Engineer: The target is a cation diffusion facilitator family protein from Gammaproteobacteria, possibly just one domain: MLAFTAFLLARETKGLLIGEPAHAHVTDSLLRIAASDPDVRAANGVFTMQMGPNQVVAALSAEFEDSRTTPQIEACVGRIEAAAKQQHPELTALFIKPQTPETWRAQRAQIESGAKTE

The starting nanobody, numbered sequentially along its chain: QVQLVESGGALVQPGGSLRLSCAASGFTFDFYSMRWYRQAPGKEREWVAGMRIATGYTSYEDSVKGRFTISRDDARNTVYLQMNSLKPEDTAVYYCNVNTVRQYWGQGTQVTVSS

Predicted starting complex, target first:
């Protein structure tokens, strides 16, 4: 009885101890797609969320070149979204957040600190 | 290791033309965009133009559009900046840049437009 209960608890806690994200190839690909666009100054990072089997939502943080107009940024976002959906059909939504690398690092550090306190 | 080497900077008269070169090595050339920046004395570095190598897609800062053209030579891993109708305001050190999720810069080449 006790060994079975310990086994079930160990199974349930494994999800909290996952080291590398299940979407590593998706996140690496999204960063490359964004960074390869000449209107993107920095592709900072990607958060992903599994919404169901073969259904992923992603948020990509990117800094755009300062001299870009709103229509140019929208066109850039459209190019990145089109390439991302073509390469990753499981990606049901991609949100692209204009963000400096500095703000991204601060946000990531806060998320990591919260994970450690759990 | 990534290396970028600019060349071709010179003194030219207003209305003149100049072609800058950026020889690149240490990365897979067609995975990324190559970009040109410039920095005038006492000013911040500003973006001028970029090209996505794989597709040839180009983008230009508004003040140089129609006057500057970015191009590439894939065999030599080199990008060029053809600068026409040069103005005194184009005087700057021109830098080549690549973004591989990390930015790399060349040493810069001086362009001076003066009568």

Analyst: Every structure and change in binding here is predicted, not measured.

Engineer: What does valine in place of Ala54 do, in the binder's CDR2?

Analyst: The starting design has no reliable pose, so Ala54 has no known partners. The modelled interaction gets weaker. The pose stays uncertain, leaving the cause unclear.

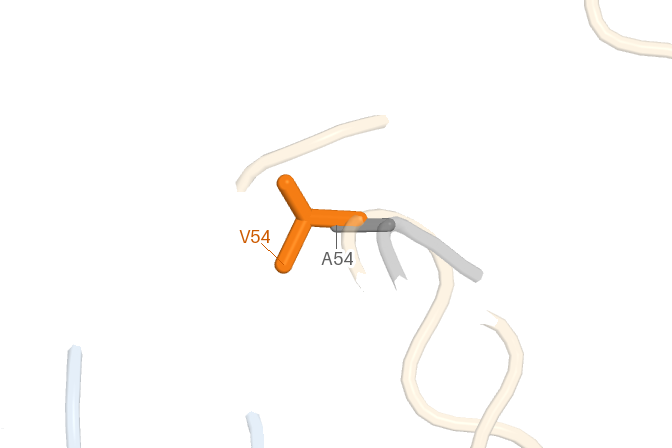
Valine in place of Ala54, with no target residue near enough to draw; close-ups show old side chains gray, new ones orange and target residues blue. In every panel, a dashed line is a polar contact in that particular model; the discussion ignores those that don't recur across predictions.

Engineer: And asparagine in place of Gln103, in CDR3?

Analyst: Gln103's contacts are equally uncertain. Shortening it is predicted to be harmful, with no settled pose to explain why.

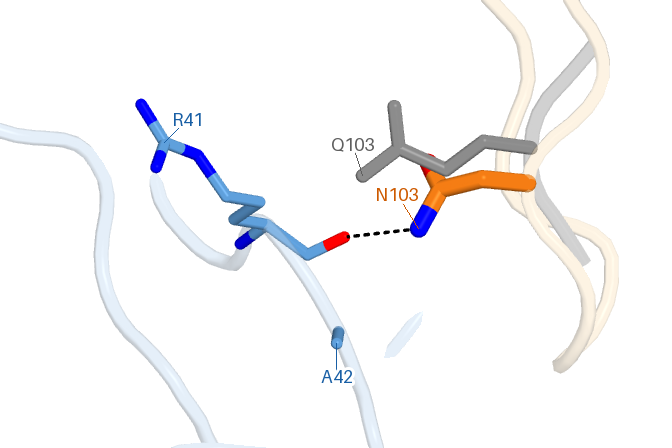
Asparagine in place of Gln103, with target Arg41 and Ala42.

Engineer: What about leucine in place of Phe29, in CDR1?

Analyst: Phe29 cannot be placed against the target either. This design is predicted to bind far better and becomes the incumbent. A credible pose emerges, yet Leu29 makes no consistent target contact, so it may act by shaping the loop.

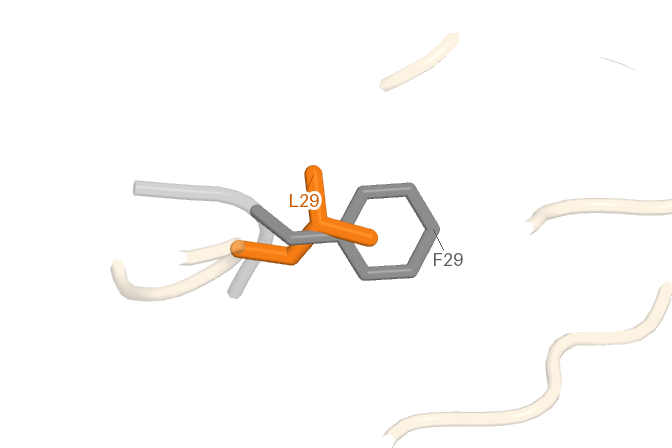
Leucine in place of Phe29, with no target residue near enough to draw.

Engineer: Keeping Leu29, what does lysine in place of Ser33 do?

Analyst: This CDR1 serine hydrogen-bonds to the backbone of target Ala35 and rests against target Ser36. The modelled interaction gets much weaker, and the pose becomes unreliable. A long, charged side chain probably cannot fit so near the target's helix.

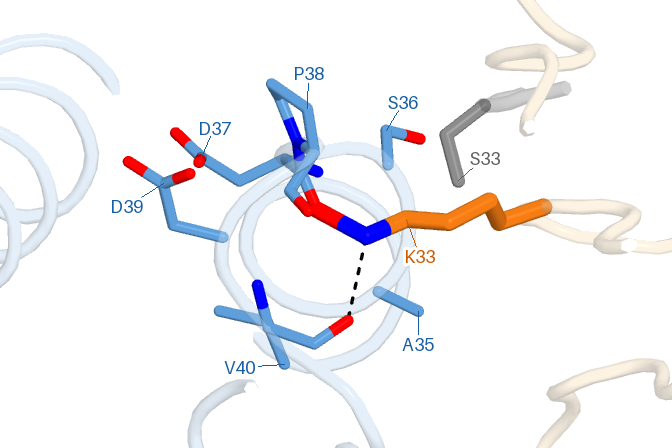
Lysine in place of Ser33, with target Ala35 through Val40.

Engineer: And phenylalanine in place of Ser33?

Analyst: It replaces the same serine beside target Ala35 and Ser36, and is predicted to be very harmful. No clear pose remains. The ring is uncharged, which points to bulk or the missing hydroxyl.

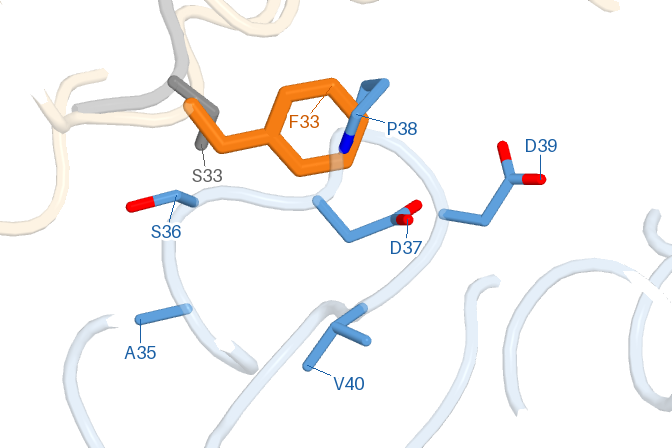
Phenylalanine in place of Ser33, overlaid on the incumbent's pose, with target Ala35 through Val40.

Engineer: How does lysine in place of Arg52 fare, in CDR2?

Analyst: Arg52 lies against target Ser36. The design is predicted to bind far worse and loses its defined pose. Positive charge alone seems insufficient; the shape of the polar tip may matter.

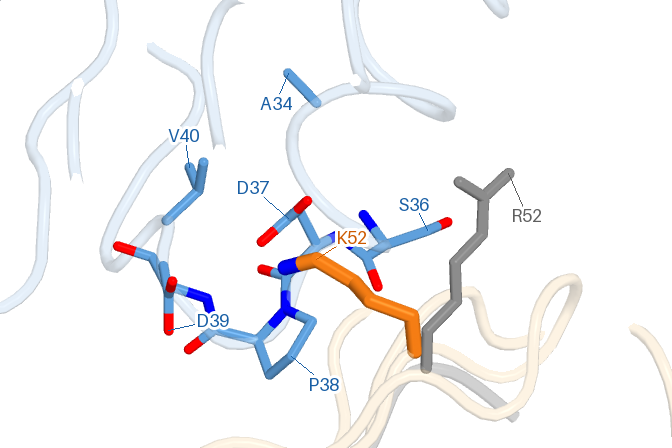
Lysine in place of Arg52, overlaid on the incumbent's pose, with target Ala34 and Ser36 through Val40.

Engineer: What about leucine in place of Ser33?

Analyst: Again the hydroxyl beside target Ala35 and Ser36 goes. The modelled interaction weakens sharply, without a dependable pose. Hydrophobic bulk apparently cannot substitute for a small hydrogen-bonding group.

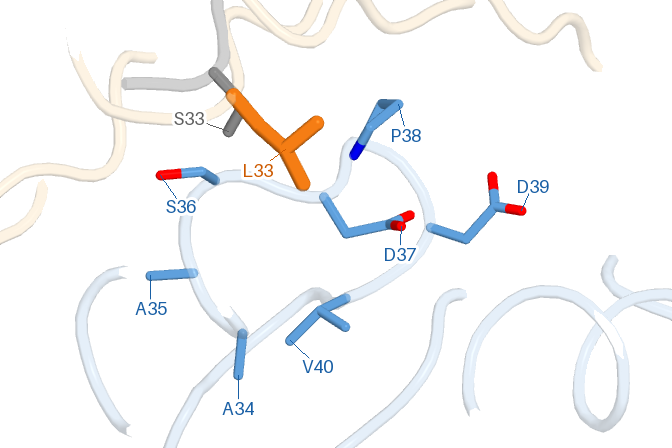
Leucine in place of Ser33, overlaid on the incumbent's pose, with target Ala34 through Val40.

Engineer: And alanine in place of Val101, in CDR3?

Analyst: Val101 sits against target Leu31. The mutation is predicted to be harmless but no gain, so valine stays. Alanine has no lasting contact, and binder Glu61 loses its hydrogen bond to target Ser67. Valine's packing therefore seems dispensable.

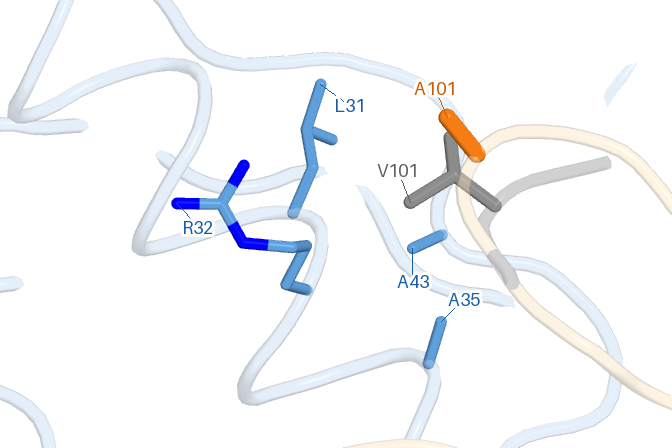
Alanine in place of Val101, with target Leu31, Arg32, Ala35 and Ala43.

Engineer: What happens with arginine in place of Gly50, in CDR2?

Analyst: Gly50 only grazes target Pro38. Predicted binding is much worse, with no trustworthy pose. Despite acidic target residues nearby, there is probably no room for arginine.

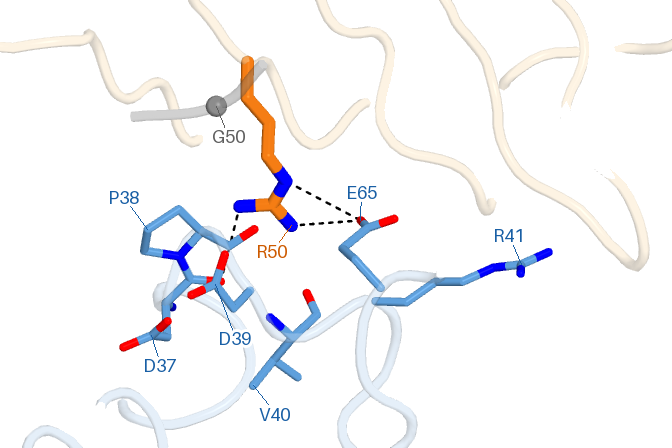
Arginine in place of Gly50, with target Asp37 through Arg41, and Glu65.

Engineer: How about isoleucine in place of Thr100, in CDR3?

Analyst: Thr100 brushes target Ala35. The modelled interaction gets stronger, making this the incumbent. Ile100 has no persistent target contact, but binder Val101 now meets Ala35. Meanwhile binder Ser59 loses its packing with target Pro38 and hydrogen bond to target Arg68, and binder Asn99 loses its bond to Ala35's backbone. The loop may settle differently, though these contacts do not clearly explain the gain.

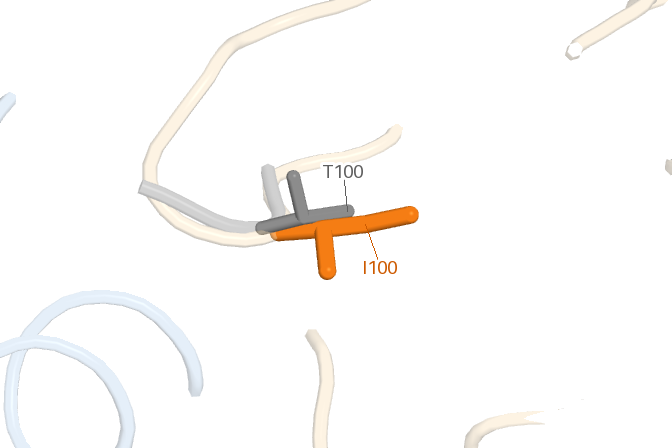
Isoleucine in place of Thr100, with no target residue near enough to draw.

Engineer: With Leu29 and Ile100 retained, what does histidine in place of Tyr32 do?

Analyst: This CDR1 tyrosine has only a glancing contact with target Ser36. The mutation is predicted to be harmful. Histidine keeps that light touch, but binder Val101 loses contact with target Ala35. Tyrosine's larger ring may support the neighboring loops.

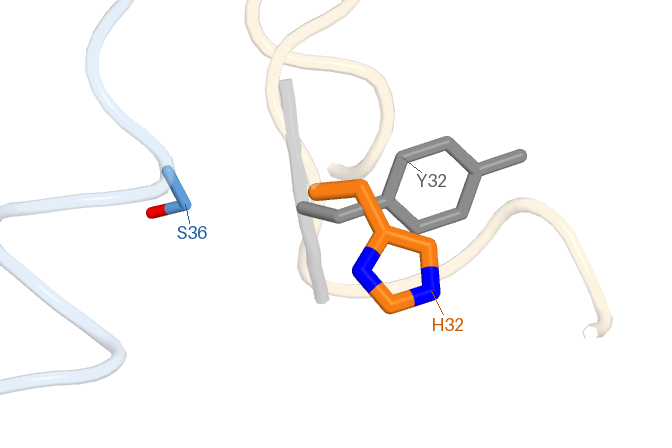
Histidine in place of Tyr32, with target Ser36.

Engineer: And aspartate in place of Val101?

Analyst: Val101 now nestles against target Leu31, Arg32 and Ala35. The design is predicted to bind much worse, and its pose is uncertain. Since alanine was tolerated earlier, the likely cost is putting charge against a largely nonpolar patch, even with Arg32 nearby.

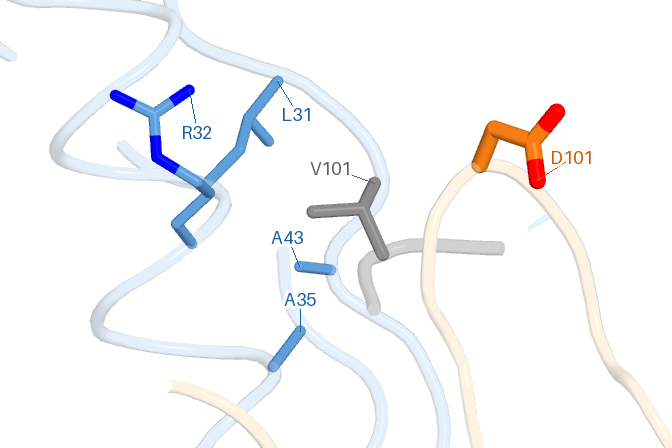
Aspartate in place of Val101, overlaid on the incumbent's pose, with target Leu31, Arg32, Ala35 and Ala43.

Engineer: What about threonine in place of Asn99, in CDR3?

Analyst: Asn99 contacts target Ala35 and hydrogen-bonds to the backbone of target Arg41. The modelled interaction gets far weaker, and no firm pose survives. Threonine is shorter and branched, so it probably cannot reach that backbone.

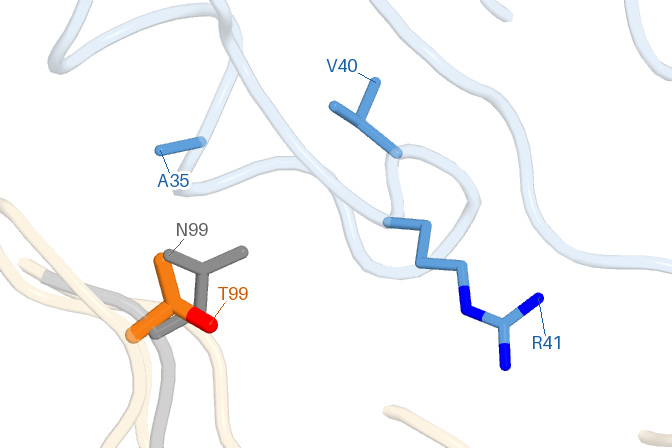
Threonine in place of Asn99, with target Ala35, Val40 and Arg41.

Engineer: And tyrosine in place of Arg52?

Analyst: In this incumbent, Arg52 hydrogen-bonds to the backbone of target Ile33, and both bonds with and leans on target Ser36. The mutation is predicted to be strongly harmful, leaving no convincing pose. A rigid ring may be unable to reproduce that polar fit.

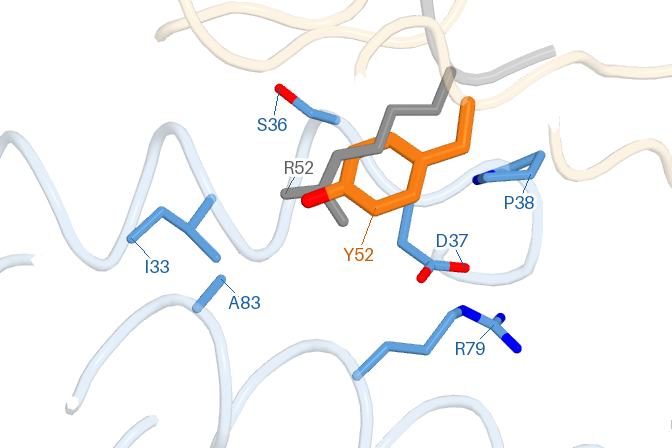
Tyrosine in place of Arg52, with target Ile33, Ser36 through Pro38, Arg79 and Ala83.

Engineer: What does isoleucine in place of Ser33 do?

Analyst: Ser33 still bonds to the backbone of target Ala35 and touches target Ser36. Predicted binding falls steeply, and the pose is unresolved. Every replacement tried is larger and lacks the hydroxyl, so crowding and the lost bond cannot be separated.

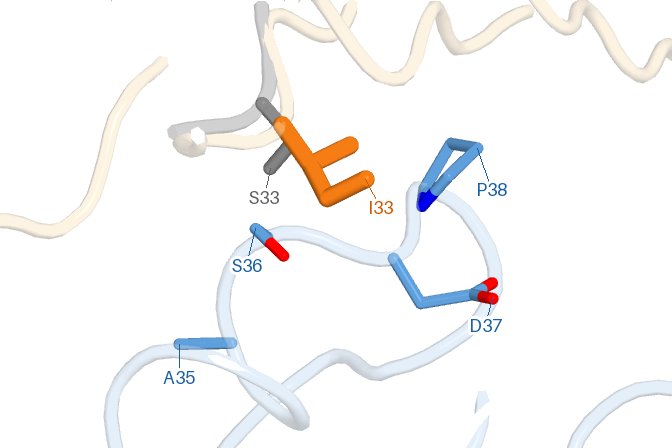
Isoleucine in place of Ser33, overlaid on the incumbent's pose, with target Ala35 through Pro38.

Engineer: How does glutamate in place of Tyr32 fare?

Analyst: Tyr32 just skims target Ser36. The modelled interaction becomes much weaker, with no stable pose. Histidine's smaller penalty suggests that a ring helps here, or that negative charge is unwelcome.

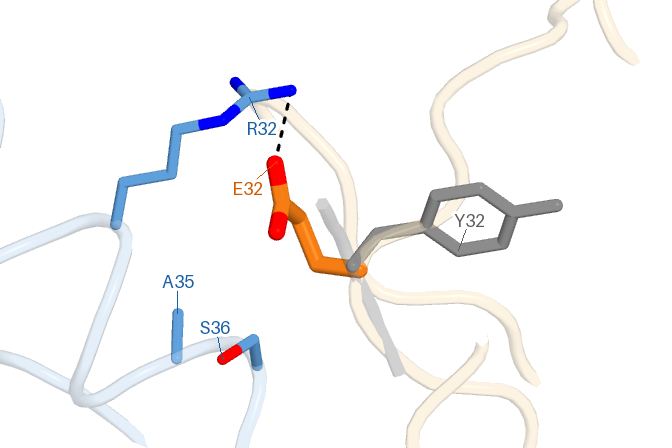
Glutamate in place of Tyr32, with target Arg32, Ala35 and Ser36.

Engineer: And asparagine in place of Arg52?

Analyst: Arg52 engages target Ser36 and the backbone of target Ile33. The mutation is predicted to be helpful and is kept. Asn52 rests against Ser36 and hydrogen-bonds to its backbone, although the Ile33 bond goes and binder Val101 loses target Ala35. Asparagine and arginine both have flat, hydrogen-donating nitrogen groups, unlike lysine and tyrosine; asparagine may supply one more compactly.

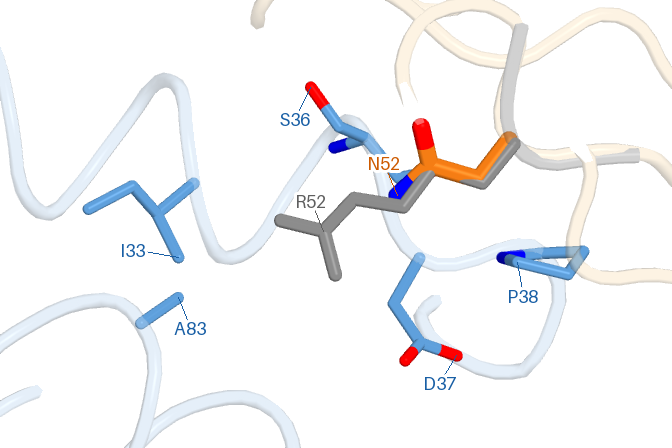
Asparagine in place of Arg52, with target Ile33, Ser36 through Pro38, and Ala83.

Engineer: Which design is best overall?

Analyst: The one with Leu29, Asn52 and Ile100, which has a confident pose and is predicted to bind far better than the start: QVQLVESGGALVQPGGSLRLSCAASGFTLDFYSMRWYRQAPGKEREWVAGMNIATGYTSYEDSVKGRFTISRDDARNTVYLQMNSLKPEDTAVYYCNVNIVRQYWGQGTQVTVSS

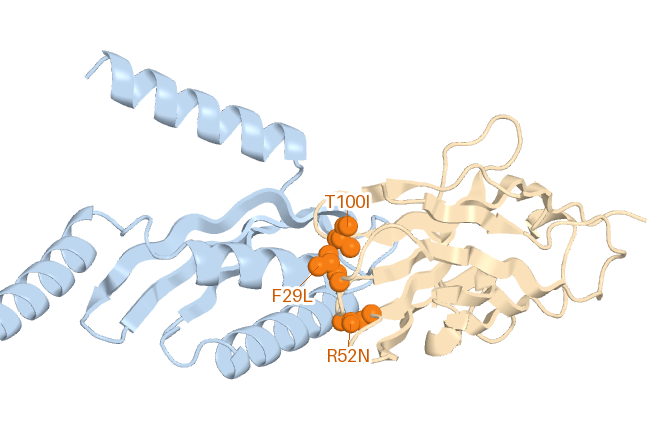
The final complex, target pale blue and binder pale orange, with side chains that differ from the start as orange spheres.

Engineer: What does this target want from a binder?

Analyst: The predictions favor compact polar side chains that bond to the backbone around the end of its helix: binder Ser33 to target Ala35, Asn52 to Ser36, and Asn99 to Arg41. Binder Gln103 also reaches Arg41's backbone. Beside target Leu31 and Arg32, they favor a small nonpolar residue at binder position 101. Leu29 and Ile100 seem to help indirectly, and Tyr32 and Gly50 are best retained.

Other modelled contacts go untested by mutation. Binder Arg35 forms a salt bridge with target Glu65 and bonds to the backbone of target Val40. The binder's aromatics add packing: Phe31 against target Arg32, Tyr37 against Glu65, Trp47 against Glu65 and Arg68, and Tyr57 against Pro38 and Arg79. Binder Ser59, Tyr60 and Glu61 hydrogen-bond to target Asp39, Arg68 and Ser67, respectively.

On the binder, the predictions disfavor bulk at 33 or 50, acidic residues at 32 or 101, lysine or tyrosine at 52, and shortening Asn99 to threonine.